The starting design is a 126-residue nanobody against the UPF0250 protein IMCC3088_1564 from Pseudomonadota.

Target sequence: MSQPEPPKIEFPCDYPVKILGRQCDHFETTIFEIVETHAPGFDRAQISRKVSREGTFCSLTITITATGEPQLAAMHQALMDSGLVNMVI

Starting design: QVQLVESGGGLVQAGGSLRLSCAASGRTSSIYAMGWFRQAQGKEREFVATILRILGATYYTNSVKGRFTISRDDATNTVYLQMNSLKPEDTAIYYCAALDRKDINKGFPGDEFSYWGQGTQVTVSS

Modelled complex:
């Protein structure tokens, strides 16, 4: 018996983006600028921030309004190009 | 919930290749990433590779870059790990893992994968 096709992501939607990088003085500021450029008006009160036990890495989870794959791809590339980001989920 | 079933492990000579498969079933609509971890005897489980659902972006641990390739078939919710140029140090139990959207805030990537397969043994002889 065939299984139903899994549901696809429908846009626009609320999309939690996780950004992992090395902790530095301007990590958050740089990331917020990039996210604002690609997803204007994201809710800064909804940001989750975690730091590794030794303080070496920082993880930010930012919920944006995702409008499509082109937006997500451009934002992903800009984040990786910043030189501060190890992984974007 | 979500179940993950690995296959494709086995014994291979150094320099050889294996392809691991992981089929996901159940309520997969909230899965944002799938990936592979491995655990050698006496060592902690370590991240190997992950692939994101929506962008297909891939990330690899440094020791497998250039040798392993993760890929995904969205229609079947199956991920693959093509392992080439295998070395004895790649010997481990390989686990498939999936990240549920609800768990994305739990910590760093290795801490937040929600579902795990039973594991498949890969043994690389010299």

Numbering runs sequentially along each chain, without an antibody scheme. The binder's CDR2 loop rests against a target helix and the target's C-terminal strand, CDR3 lies across the sheet around target K18 and L20, and CDR1 touches target P7, Y15 and P16. All structures and binding outcomes here are computed, not measured. Each variant is made from the best design so far, the template, and compared with it.

## Variant 1: I54L and R101S

I54 in CDR2 nestles among target I9, F11, Y15, E69 and L72, while R101 in CDR3 touches target P16. How do these replacements affect the bound state?

Prediction: It is destabilised. No reliable pose emerges. Leucine's different branching may fit this largely hydrophobic pocket poorly, but the two effects cannot be separated.

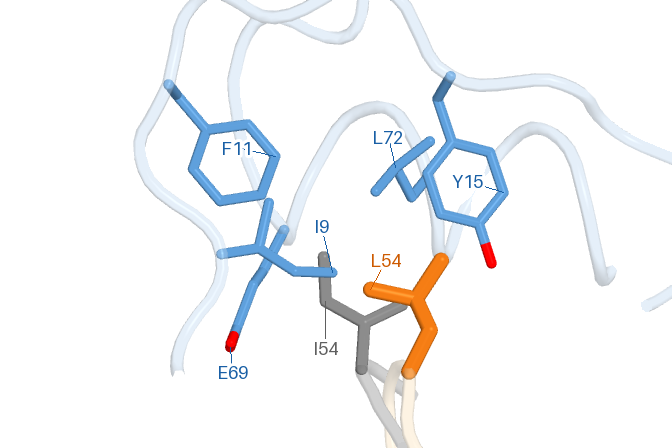
I54L, with the old side chain gray, the new one orange, and target I9, F11, Y15, E69 and L72 blue. Each close-up shows one of several predicted models, with close polar atoms joined by dashes; the text goes by what most predictions agree on, which may be fewer bonds.

## Variant 2: L52I and F108Y

L52 in CDR2 meets target I89, and F108 in CDR3 covers target L20, V51, S52, F57 and S59. Does affinity stay the same?

Prediction: No, modelled affinity increases, and this becomes the template. I52 still meets target I89, while Y108 retains only target S52. Both replacements are conservative, and the thinner contacts do not explain the gain.

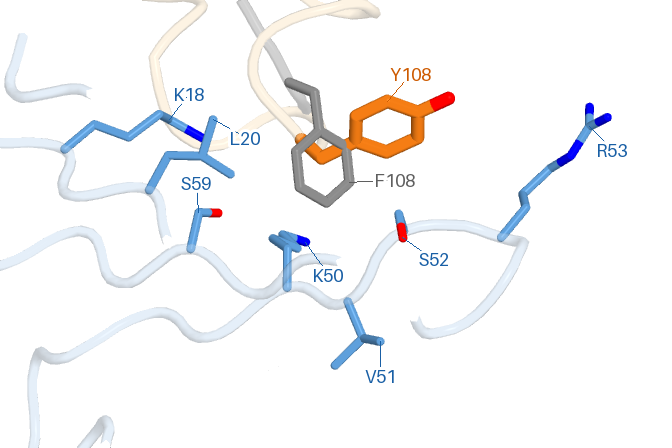
F108Y beside target L20, V51, S52 and S59.

## Variant 3: A57V and N105G

A57 in CDR2 grazes target H76, and N105 in CDR3 hydrogen-bonds to target T61. What is the verdict?

Prediction: Detrimental. The binder cannot be placed with confidence. Crowding by valine or loss of the hydrogen bond could contribute, but this pair cannot tell us which.

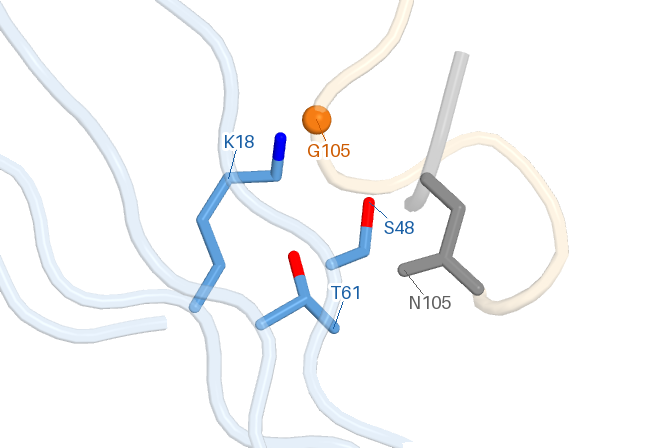
N105G laid onto the template's pose, near target K18, S48 and T61.

## Variant 4: Y32L and I52D

Y32 in CDR1 leans on target Y15 and P16, and I52 on target I89. What happens to the bound state?

Prediction: It is destabilised. The pose becomes uncertain. Burying aspartate's charge beside a hydrophobic side chain is plausibly costly, though Y32L may share the blame.

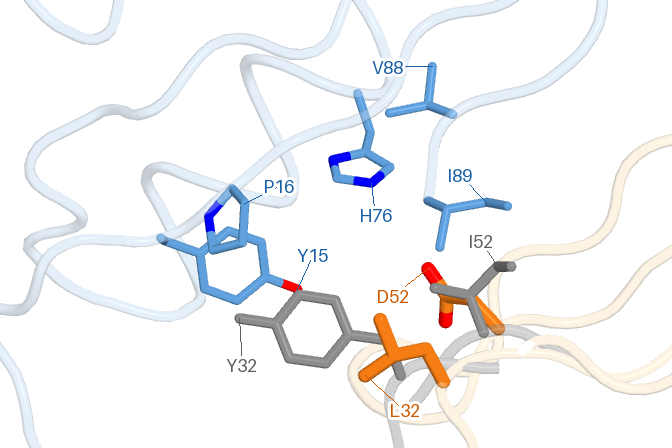
Y32L and I52D with target Y15, P16 and I89.

## Variant 5: G107S and P109G

In CDR3, the backbone of G107 hydrogen-bonds to target K18, and P109 rests on target L20. Is affinity left intact?

Prediction: Yes, computed affinity is about the same, and the template stays. S107 keeps the backbone bond, which needs no particular side chain. G109 only brushes target L20, but Y108 gains target F57 and S59, perhaps compensating.

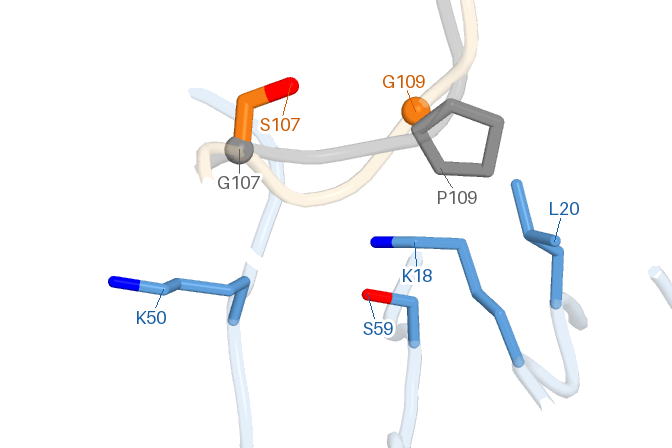
P109G and G107S near target K18, L20, K50 and S59.

## Variant 6: Y59G and R101Y

Y59 in CDR2 hydrogen-bonds to target H76 and the V88 backbone, and lies against target M80, N86 and M87. R101 touches target P16 and bonds to the target's D14 backbone. Your verdict?

Prediction: Detrimental. The pose shifts, G59 scarcely reaches target M80, and Y101 finds no lasting partner. I54 and L55 lose helix contacts too, suggesting that tyrosine 59 helps seat CDR2.

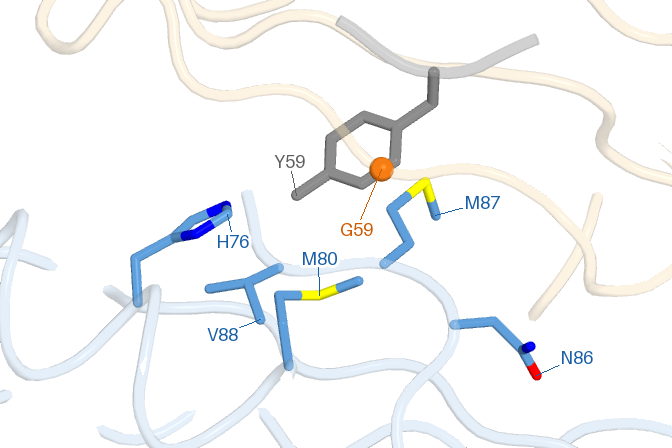
Y59G facing target H76, M80, N86, M87 and V88.

## Variant 7: Y59Q and Y108K

Y59 bridges the target's helix and last strand, while Y108 touches target S52. How does the bound state respond?

Prediction: It is destabilised. Q59 keeps the bond to the target's V88 backbone but loses target M80, N86 and M87. K108 skims target K50 and V51. That hydrogen bond may be insufficient without the ring's packing.

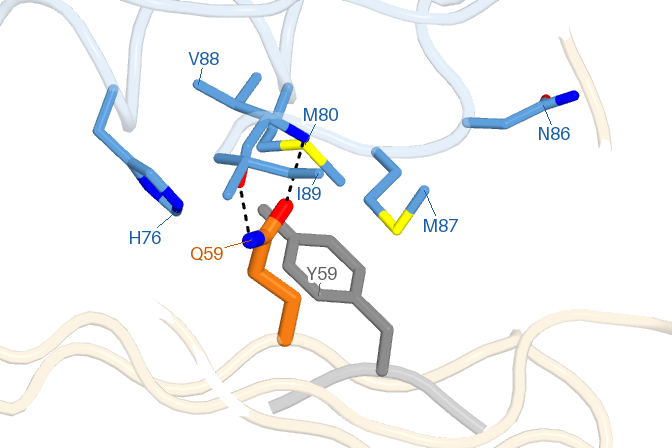
Y59Q with target H76, M80, M87 and V88.

## Variant 8: N105T and Y108N

N105 hydrogen-bonds to target T61, and Y108 sits against target S52. Is affinity preserved?

Prediction: No, expected affinity drops. T105 touches target T61 without the bond, and N108 only grazes target K50 and V51. Both sit in CDR3, so together they may alter how the loop fits.

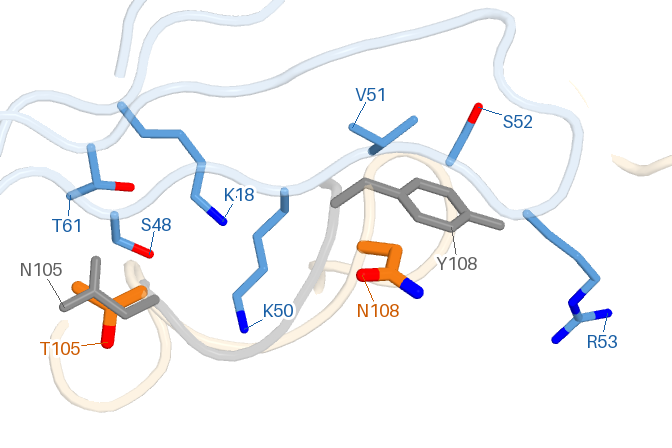
N105T and Y108N near target K50, V51, S52 and T61.

## Variant 9: R101G and Y108S

R101 engages target D14 and P16, and Y108 meets target S52. What is the verdict on shortening both?

Prediction: Neutral, so the template stays. Neither new residue holds a steady contact, but G107 gains a backbone bond to target K50 and P109 reaches target S59. CDR3 appears able to compensate.

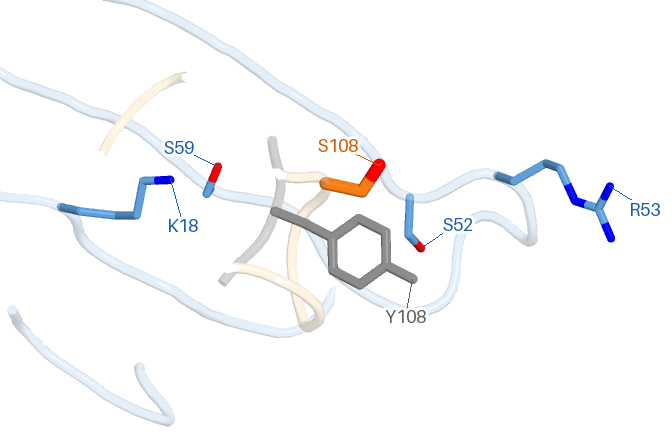
Y108S beside target K18, S52, R53 and S59.

## Variant 10: S29T and I52W

S29 in CDR1 touches target P7, and I52 meets target I89. How would you characterise the effect on the bound state?

Prediction: It is greatly destabilised. No dependable pose is found. Tryptophan probably overfills a space that accepts leucine or isoleucine, although S29T is not tested alone.

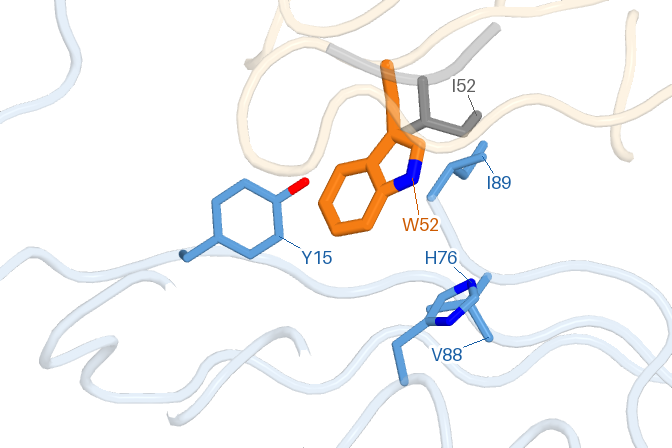
I52W among target Y15, H76, V88 and I89.

## Variant 11: Y32H and N105G

Y32 lies on target Y15 and P16, and N105 bonds to target T61. Is affinity unchanged?

Prediction: No, modelled affinity rises, making this the template. H32 now contacts target I89, as does E112, while G105 lightly touches target K18, S48, K50 and T61. Glycine's flexibility may help CDR3 settle. N105G also appears in variant 3, so its companion matters: A57V may hurt, Y32H may help, or both.

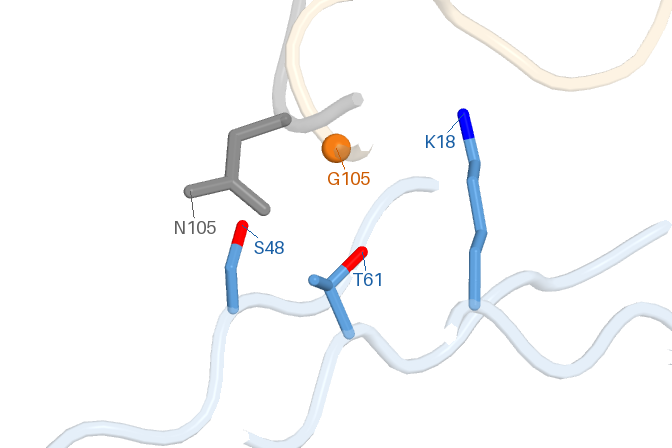
N105G near target K18, S48 and T61.

## Variant 12: L99S and Y108D

L99 in CDR3 brushes target I89, and Y108 now rests on target K50. Your verdict on this pair?

Prediction: Detrimental. S99 loses contact, and D108 only skims target L20, S52 and F57. The pose shifts, costing Y59 its bond to the target's V88 backbone. A carboxylate probably suits this partly hydrophobic patch poorly.

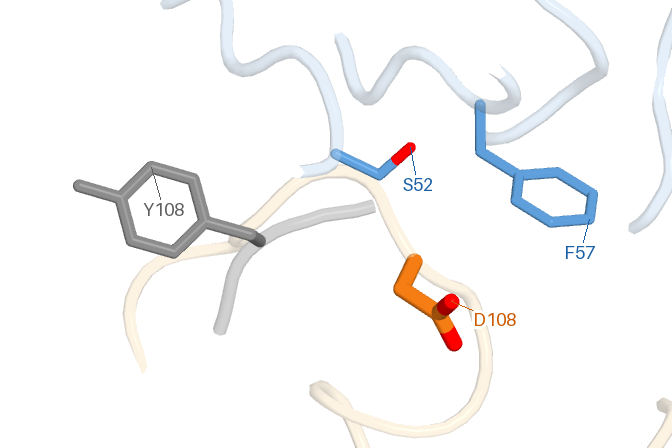
Y108D near target S52 and F57, with the template laid onto the variant's pose.

## Variant 13: Y59L and I104Y

Y59 bonds to target H76 and V88 and touches target M80 and M87. I104 in CDR3 meets target P16. What becomes of the bound state?

Prediction: It is strongly destabilised. There is no trustworthy pose to inspect. Leucine cannot supply tyrosine's side-chain hydrogen bonds, and a ring at 104 may fit badly.

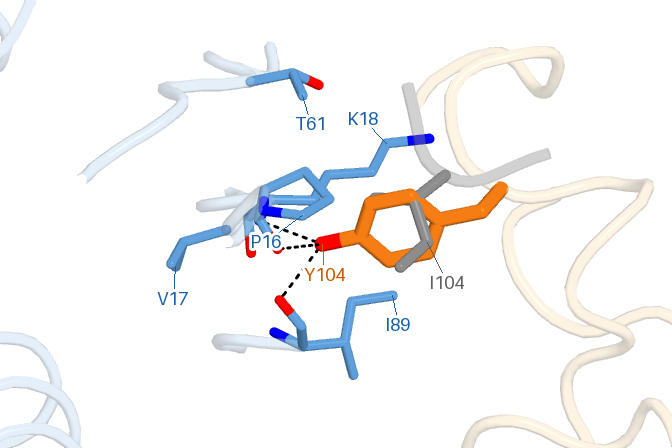
I104Y with target P16, V17, K18, T61 and I89.

## Variant 14: A57S and E112W

A57 touches target H76. E112 in CDR3 forms a salt bridge with target K18 and contacts target I89. Does affinity hold steady?

Prediction: Yes, computed affinity is roughly level, and the template stays. S57 grazes target H76, W112 lies on target M87 and I89, and target K18 trades a backbone bond from binder G107 for one from I104. The salt bridge seems replaceable, perhaps by hydrophobic packing.

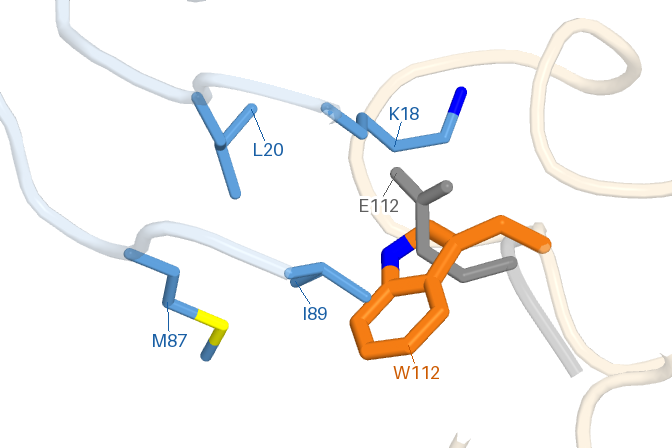
E112W beside target K18, L20, M87 and I89.

## Variant 15: P109L and E112A

P109 now lies against target K50, V51, S52, F57 and C58, while E112 pairs with target K18. What is the verdict?

Prediction: Strongly beneficial, and this becomes the template. L109 settles on target L20 and M87, and A112 hardly reaches target K18. I104 gains target V17, I54 regains target Y15, and framework E44 forms a salt bridge with target R53. Leucine on a hydrophobic patch plausibly reseats CDR3, though neither replacement can take sole credit.

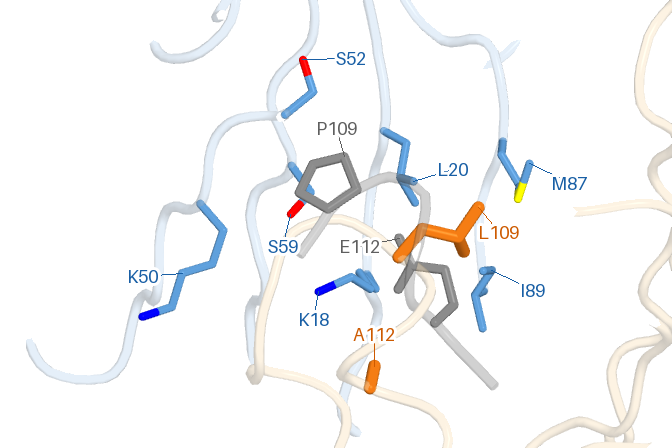
P109L and E112A with target K18, L20, M87 and I89.

## Variant 16: Y59L and I104W

Y59 covers target M80 and N86 through V88, bonding to the V88 backbone. I104 contacts target P16, V17, K18 and T61, with a backbone bond to K18. How does the bound state fare?

Prediction: It is severely destabilised. No convincing pose forms. As in variant 13, Y59L accompanies an aromatic residue at 104, so the cause could be lost tyrosine contacts, added bulk, or both.

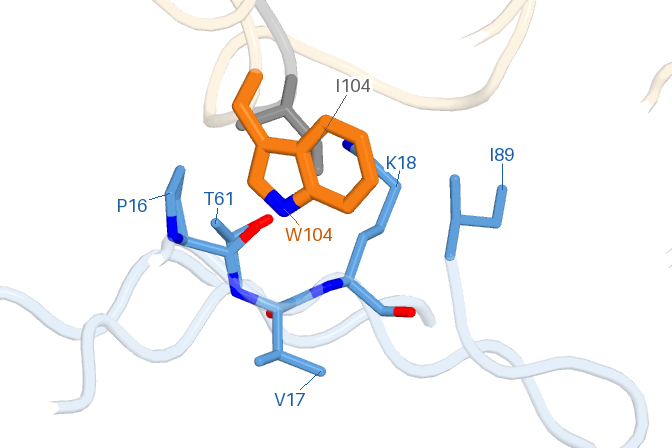
I104W among target P16, V17, K18, T61 and I89.

## Variant 17: I104H and A112G

I104 sits against target P16 through K18 and T61, while A112 brushes target K18. Do these replacements leave affinity intact?

Prediction: No, expected affinity falls steeply. G112 makes no stable contact, yet H104 keeps isoleucine's partners and adds hydrogen bonds to the target backbone at P16, K18 and I89. Contacts alone do not explain the loss. Stripping water from histidine, or loosening the loop with glycine, may outweigh the new bonds.

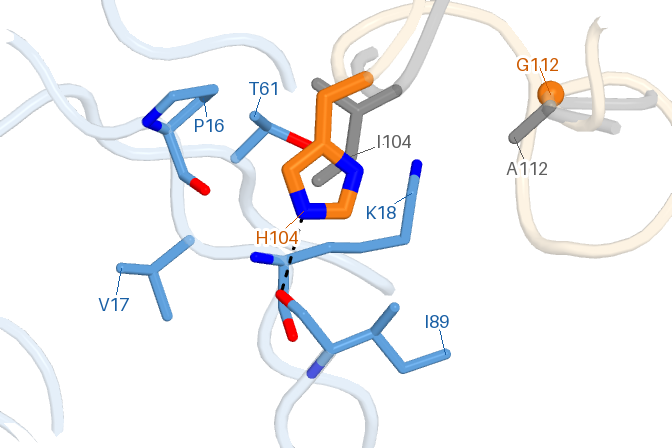
I104H and A112G near target P16, V17, K18, T61 and I89.

## What does this target want?

The best design is variant 15, carrying Y32H, L52I, N105G, F108Y, P109L and E112A. It is predicted to bind far better than the start, with a confidently modelled interface.

Final design: QVQLVESGGGLVQAGGSLRLSCAASGRTSSIHAMGWFRQAQGKEREFVATIIRILGATYYTNSVKGRFTISRDDATNTVYLQMNSLKPEDTAIYYCAALDRKDIGKGYLGDAFSYWGQGTQVTVSS

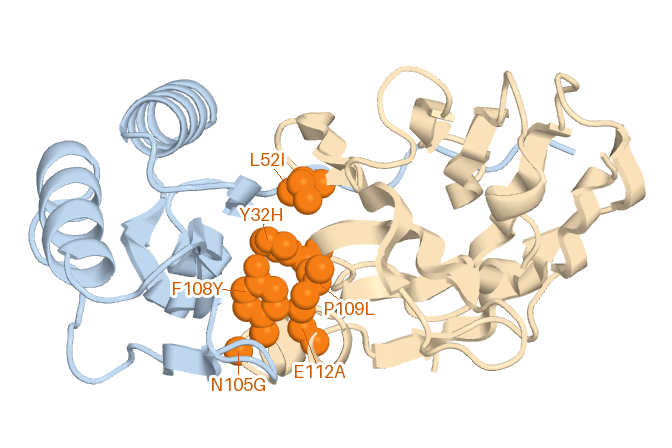
The final complex, with the target pale blue, the binder pale orange and side chains that differ from the start as orange spheres.

Because replacements come in pairs, lessons about single positions are inferences. In CDR2, the predictions favor medium-sized aliphatic side chains: I52 on target I89, I54 among target I9, Y15, E69 and L72, and L55 along the helix. They also favor tyrosine at 59, which combines packing on target M80 and M87 with a bond to the target's V88 backbone. From CDR1, H32 meets target Y15 and I89.

In CDR3, they favor isoleucine at 104, leucine at 109 paired with alanine at 112, and backbone hydrogen bonds to target K18, with no need for a salt bridge there. Glycines at 105 and 107 bond to the target through their backbones. Y108 ends up covering the patch around target L20 and F57, although serine is tolerated there in one pairing.

The changes to avoid, by these predictions, are charge or great bulk at binder position 52, loss of tyrosine at 59, rings at 104, and charged residues at 108.